The target is an ArsR family transcriptional regulator from the TACK group.

Target sequence: MDLEDILSSSCRRKIIKYLAENGPTNIMQLILGIRGKYPQTNAELQILQKEDIILDQHTGRMRIIRLNKENPNTNLVLQALKLLNSGKNKNKLQK

Starting nanobody (both chains are numbered sequentially): DVQLVESGGGLVQPGGSLRLSCAASESIYEIYILAWYRQGPGEQRELVAVIAIFGLTDYADSVKGRFTISRDNAKNMVYLLMSNLRPEDTAVYYCNRFDWGPWGQGTQVTVSS

Predicted structure:
């Protein structure tokens, strides 16, 4: 998938933003944090993992989800999300 | 960003014990996972122990039964109790949010054979 396709899903954007803001977490905290549903969130995590944007890692009985900071494409996705948020704020007055 | 500062390292004989401390600059109450890592001379940093917000833990095979991770959310502290120390445990030990955010300076543990 290219950058445009990765960012086309609202759910994927929410997942990436949540992980960037909150760091490594488990699936239930992620679902609660994005106000998502397990089936959709899990499917989107599988897509993001195939694209190497996230790491979905088991350690012991824990399932830990985090951004893959070693993949340069993760940084590109994060920069693109920052630009999209800046564009949304274009029309707001600043004091 | 939460800053994590390691302390409690030192020189210890084989078979000895040591407790490492990790002080957080802010509340760790909402931090899902905290971990201890170590890096020996010429080696890559490796995960040693993890603790989740609800107390679930896991350990590297090389330290199981000898090391205990704990967290004190009220004091914003993470601990690593190391027992029956071996020369191969010699490393700089780091506390981190599971490879998230900045790494501290670490604390040196040296087990002299």
């Amino acid at each position: 998938m290219d950058l445009e396709d990765i960012l086309s899903s609202s759910c994927r954007r929410k997942i990436i933003k949540y992980l960037a803001e909150n760091g490594p977490t488990n699936i239930m905290q992620l679902i609660l944090g994005i106000r998502g549903k397990y089936p959709q969130t899990n499917a989107e995590l599988q897509i993001l993992q195939k694209e190497d944007i996230i790491l979905d890692q088991h350690t012991g009985r824990m399932r830990i989800i985090r951004l893959n900071k070693e993949n340069p494409n993760t940084n590109l996705v994060l920069q693109a999300l920052k630009l999209l948020n800046s564009g949304k704020n274009k029309n707001k007055l600043q004091k | 960003d939460v800053q994590l500062v390691e302390s409690g390292g030192g020189l210890v004989q084989p078979g000895g014990s040591l407790r490492l401390s990790c002080a957080a600059s802010e509340s760790i109450y909402e931090i899902y996972i905290l971990a201890w890592y170590r890096q020996g001379p010429g080696e890559q940093r490796e995960l040693v122990a993890v603790i989740a917000i609800f107390g679930l833990t896991d350990y590297a095979d090389s330290v199981k039964g000898r090391f205990t991770i704990s967290r004190d959310n009220a004091k914003n502290m993470v601990y690593l109790l190391m027992s029956n120390l071996r020369p191969e445990d010699t490393a700089v030990y780091y506390c981190n949010r599971f490879d998230w955010g900045p790494w501290g300076q670490g604390t040196q543990v040296t087990v002299s054979s």

Every structure and binding outcome here is a prediction from modeling, not a measurement.

## Mutant 1

How do Y32S and F54N affect the binder's affinity for the target?

Predicted affinity increases. In CDR1, Tyr32 lies against the target's Thr25, Asn26 and Ile64, whereas serine keeps Thr25 and hydrogen-bonds to the Asn26 backbone. In CDR2, Phe54 only grazes the target's Gln29, so asparagine gives up little. The binder's Thr57 also gains a backbone hydrogen bond to the target's Arg61. The new bonds may explain the gain, though neither mutation can be credited alone. This mutant becomes the parent.

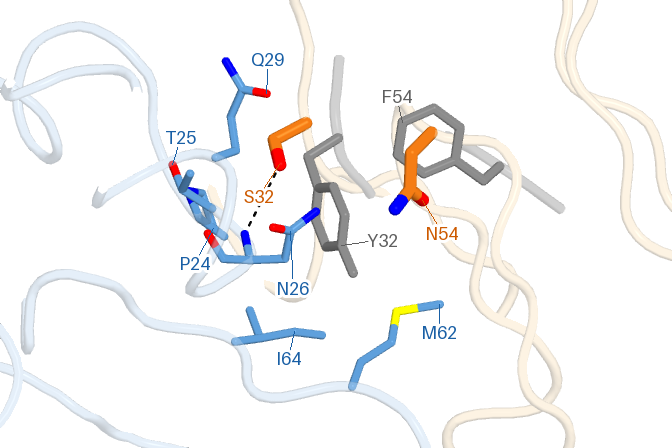
Y32S and F54N near the target's Thr25, Asn26 and Gln29, with old side chains gray, new ones orange and target residues blue. Throughout, dashed lines are the polar contacts of just the one model drawn; the text goes by what most predictions agree on, which may be fewer bonds.

## Mutant 2

Would S32A and F98I hurt how the binder sticks to the target?

Yes, they are predicted to hurt. Alanine has no hydroxyl, and the bond from position 32 to the target's Asn26 disappears. In CDR3, Phe98 spreads across the target's Pro24, Gln57, Thr59 and Ile64. Isoleucine gives up Gln57 and Thr59 while picking up Arg66. Either loss could matter, and the parent stays.

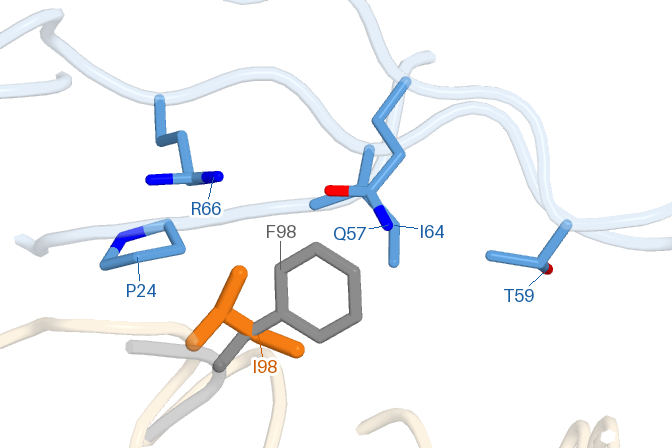
F98I among the target's Pro24, Gln57, Thr59, Ile64 and Arg66.

## Mutant 3

What happens to binding when the binder carries L56T and R97K?

Binding is expected to deteriorate. Leu56 in CDR2 rests on the target's Arg61 and Met62, but the shorter threonine reaches only Met62. Lys97 in CDR3 preserves arginine's hydrogen bond to the backbone of the target's Asn22. Elsewhere, the binder's Asp99 loses its backbone bond to the target's Arg66, so the cost may be spread across both loops.

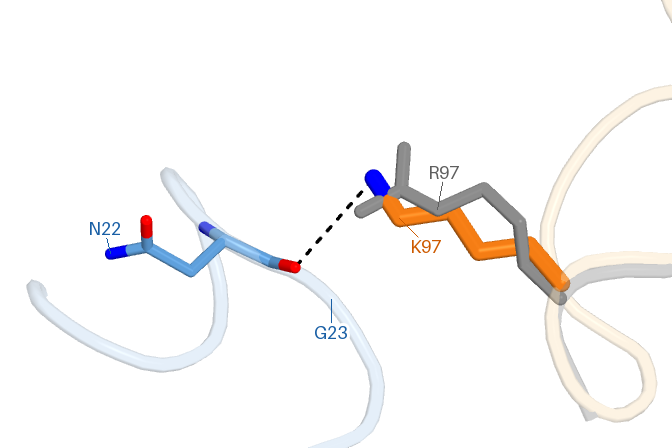
R97K beside the target's Asn22 and Gly23.

## Mutant 4

Do V50Y and D58F give tighter, looser or the same binding?

Looser, by prediction. In CDR2, Tyr50 extends valine's contact with the target's Met62 to Thr59 and Ile64, adding a hydrogen bond to the Thr59 backbone. Phe58, however, cannot make aspartate's hydrogen bonds to the target's Thr59 and the Arg61 backbone. Extra aromatic surface apparently does not make up for those polar links.

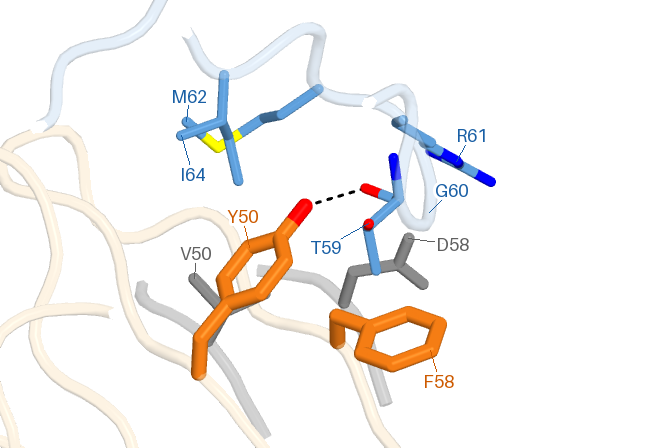
V50Y and D58F along the target's Thr59 to Met62 loop and Ile64.

## Mutant 5

What effect do L56I and T57W have on affinity?

Computed affinity decreases. Ile56 keeps the target's Met62 but loses Arg61. Trp57 merely brushes Met62 and lacks the backbone bond that Thr57 makes to Arg61. The binder's Asp58 lets go of Arg61 too, suggesting that a branched residue followed by a bulky one fits this target loop poorly.

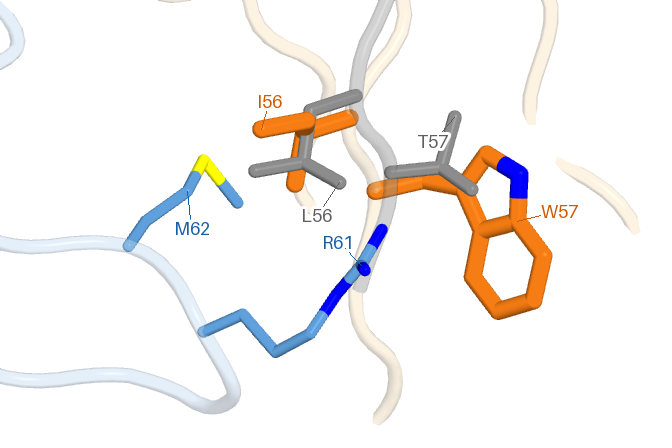
L56I and T57W next to the target's Arg61 and Met62.

## Mutant 6

Would I33E and I51M weaken the binder's hold?

Yes, and the predicted damage is large. In the parent, Ile33 of CDR1 sits against the target's Thr25 and Ile64, while Ile51 of CDR2 hardly meets Met62. The mutant has no reliable docked arrangement, so its contacts cannot be read. Placing a charge against a largely nonpolar patch is a plausible cause, but methionine's part is unknown.

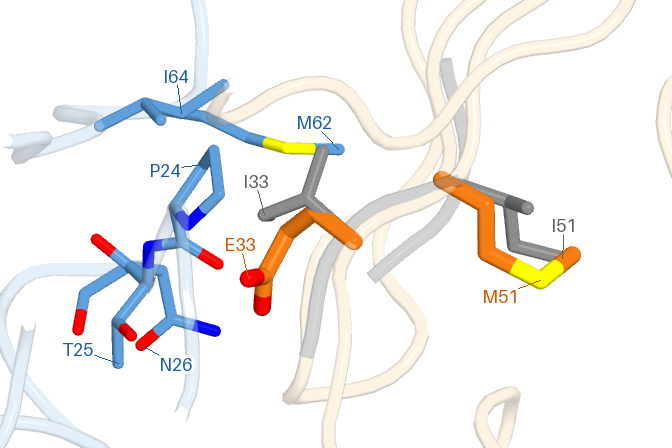
I33E and I51M laid onto the parent's pose, near the target's Thr25, Met62 and Ile64.

## Mutant 7

How does binding respond to I33V and I51W?

It is predicted to deteriorate. The smaller Val33 keeps the target's Ile64 and exchanges Thr25 for Pro24. Trp51 finds no lasting contact where isoleucine had a marginal one. The binder's Asp58 also loses its hydrogen bond to the target's Thr59, so the bulky ring may be disturbing CDR2 indirectly.

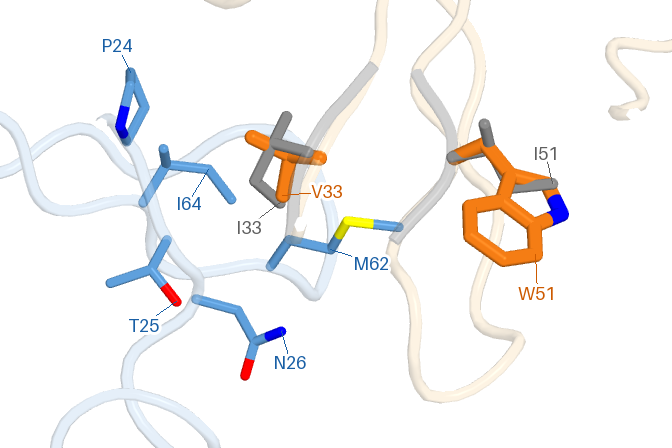
I33V and I51W near the target's Pro24, Thr25, Met62 and Ile64.

## Mutant 8

What is the verdict on T57K and D58E: tighter, looser or the same?

About the same, as modeled. Lys57 retains the backbone bond to the target's Arg61. Glu58 keeps aspartate's bond to the Arg61 backbone and trades the Thr59 hydrogen bond for an Arg61 salt bridge and wider contact along the loop. The binder's Asp99 loses its backbone bond to the target's Arg66. Gains and losses seem to cancel, and the parent is unchanged.

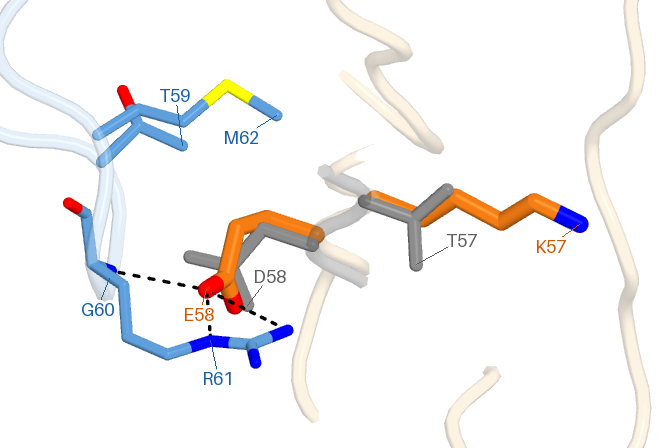
D58E and T57K at the target's Thr59, Gly60, Arg61 and Met62.

## Mutant 9

How do T57D and R97L affect affinity?

Predicted affinity decreases. Asp57 keeps the backbone bond to the target's Arg61 and adds a salt bridge to it. Leu97 has no polar group to replace arginine's hydrogen bond to the target's Asn22 backbone, and only skims Pro24. That missing bond is the likelier culprit, although the mutations are not tested apart.

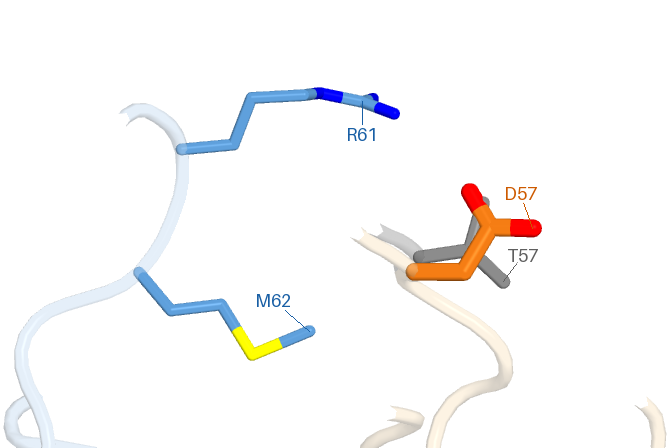
T57D beside the target's Arg61 and Met62.

## Mutant 10

Would L56E and F98Q hurt binding?

Yes, they are predicted to hurt badly, and the model cannot place the binder with confidence. In the parent, Leu56 covers the target's Arg61 and Met62, and Phe98 covers Pro24, Ile64 and nearby residues. Making both binder side chains polar probably removes too much hydrophobic packing.

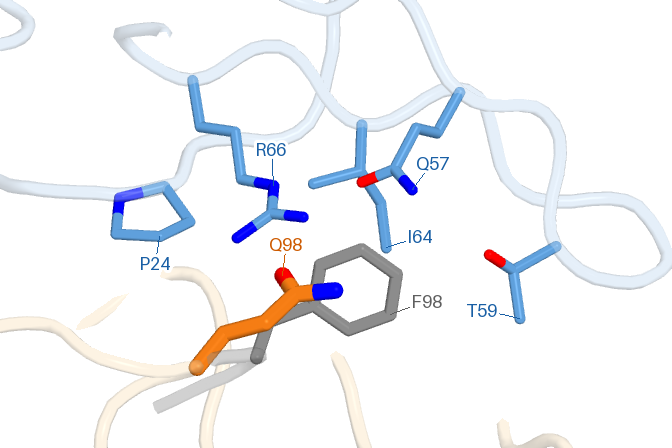
F98Q with the target's Pro24, Gln57, Thr59, Ile64 and Arg66.

## Mutant 11

What happens to binding with D58R and D99S?

Modeled binding deteriorates sharply, and the binder shifts on the target. Arg58 touches the target's Thr59 but makes none of aspartate's hydrogen bonds, and it brings positive charge near Arg61. In CDR3, Asp99 holds the target's Arg66 through a salt bridge and a backbone bond, while serine scarcely reaches it. Both acids seem well matched to this arginine-bearing surface.

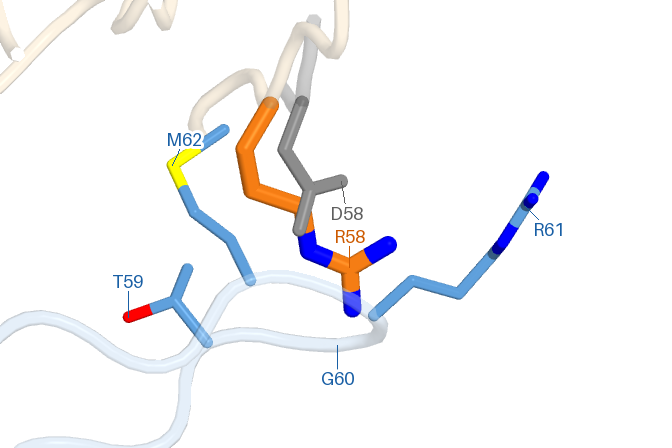
D58R by the target's Thr59, Gly60, Arg61 and Met62.

## Mutant 12

With D58L and D99S, is binding tighter, looser or the same?

Much looser, by prediction. The binder adopts a different pose, with Leu58 on the target's Leu83 and Leu84, and Ser99 hydrogen-bonded to the target's Asp2. These contacts likely reflect the loss of the original site more than a useful alternative. Removing both acids is costly even without adding a positive charge.

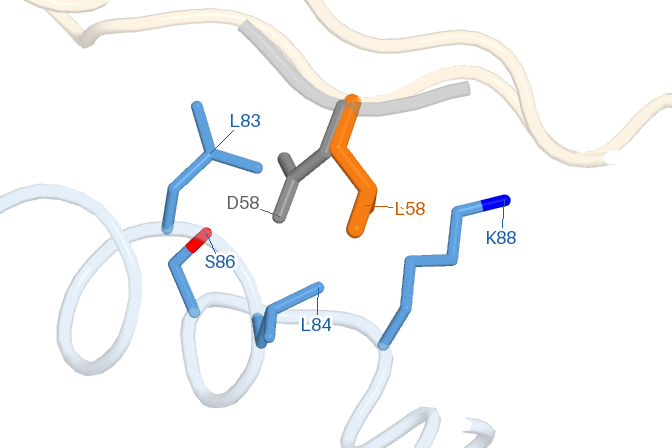
D58L near the target's Leu83 and Leu84, with the parent laid onto the mutant's pose.

## Mutant 13

What do L34M and F98L do to affinity?

Computed affinity decreases. Position 34 in CDR1 has no stable target contact as either leucine or methionine. Leu98 retains the target's Pro24 and Ile64 and makes a backbone bond to Arg66, but misses Gln57 and Thr59. The binder's Thr57 and Asp58 also lose their bonds to the target's Arg61. Leucine may be an incomplete substitute for the broad aromatic ring.

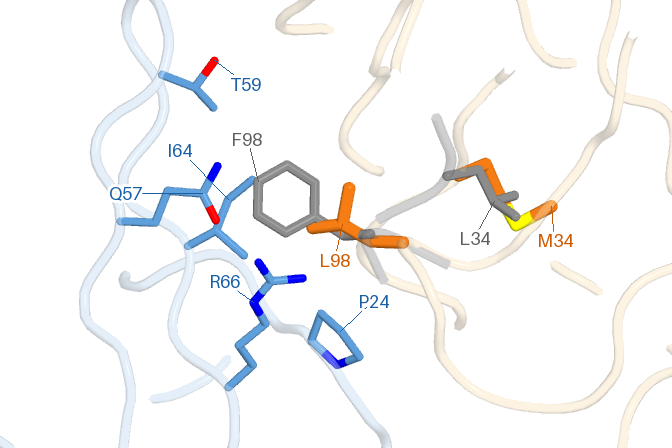
F98L and L34M with the target's Pro24, Gln57, Thr59, Ile64 and Arg66.

## Mutant 14

Would D58E and F98V hurt how the binder sticks?

Yes, they are expected to hurt. Glu58 makes the same contacts as in mutant 8, including the salt bridge to the target's Arg61. Val98 reaches only Pro24 of the target patch that phenylalanine covers. Since glutamate is tolerated in mutant 8, suspicion falls on valine, though that comparison also differs at position 57.

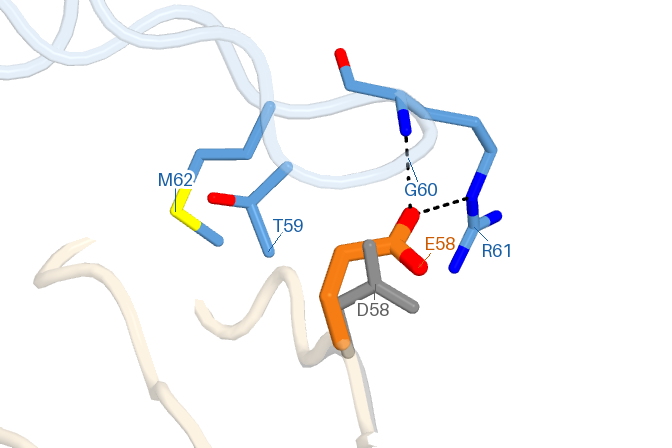
D58E against the target's Thr59, Gly60, Arg61 and Met62.

## Mutant 15

What happens to binding when the binder carries T57K and D58T?

It is predicted to deteriorate. Thr58 touches the target's Thr59 without aspartate's hydrogen bonds, and Lys57 loses the backbone bond to Arg61, only grazing Met62. Mutant 8 differs solely in having glutamate at 58 and holds level, which points to the value of an acid there.

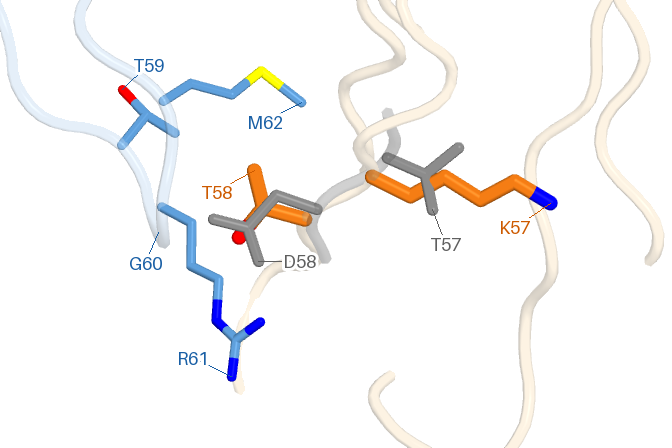
D58T and T57K along the target's Thr59 to Met62 loop.

## Mutant 16

Do S32R and T57D make binding tighter, looser or the same?

Tighter, by prediction. Arg32 gives up serine's bond to the target's Asn26 but keeps Thr25 and reaches a helix, hydrogen-bonding to Tyr18 and Asn22. Asp57 again adds a salt bridge to the target's Arg61, now with the binder's Arg97 intact, although Leu56 slips off Arg61. Both new polar links plausibly contribute, and both mutations are kept.

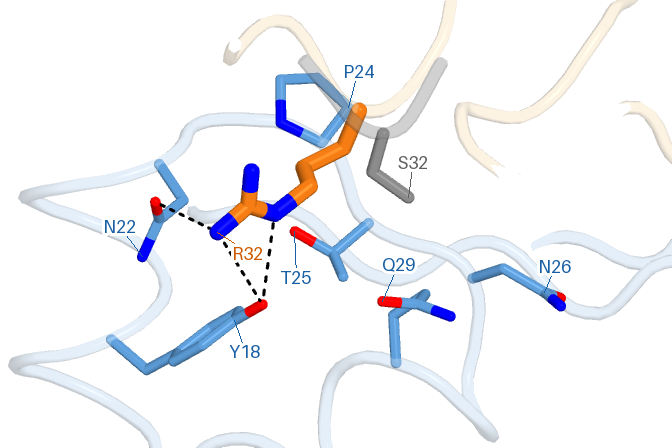
S32R near the target's Tyr18, Asn22, Thr25 and Asn26.

## What the predictions favor

Mutant 16 is the best design overall, carrying Y32R, F54N and T57D relative to the start. Its predicted binding is far better than the starting nanobody's, and the modeled interface is moderately confident.

Final sequence: DVQLVESGGGLVQPGGSLRLSCAASESIYEIRILAWYRQGPGEQRELVAVIAINGLDDYADSVKGRFTISRDNAKNMVYLLMSNLRPEDTAVYYCNRFDWGPWGQGTQVTVSS

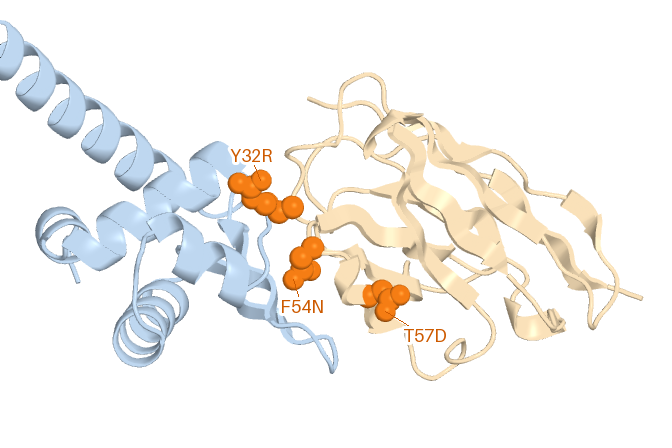
The final complex, with the target pale blue, the binder pale orange and side chains that differ from the start as orange spheres.

The predictions favor a hydrophobic center, with the binder's Ile33 and aromatic Phe98 over the target's Pro24 and Ile64. The binder's Val50 and Leu56 cover the target's Met62, and Trp100, which is never varied, lies on the target's Pro24, Leu67 and Lys69.

Around that center, they favor acids facing the target's arginines: Asp57 and an aspartate or glutamate at 58 for Arg61, and Asp99 for Arg66. Long hydrogen-bond donors suit the helix, with the binder's Arg32 reaching the target's Tyr18 and Asn22, and Arg97 reaching the Asn22 backbone.

Because mutations come in pairs, individual blame remains an inference. The modeled results argue against charged or polar residues at binder positions 33, 56 and 98, smaller replacements for Phe98, tryptophan at 51 or 57, leucine at 97, and removing the acid at 58, especially together with the one at 99.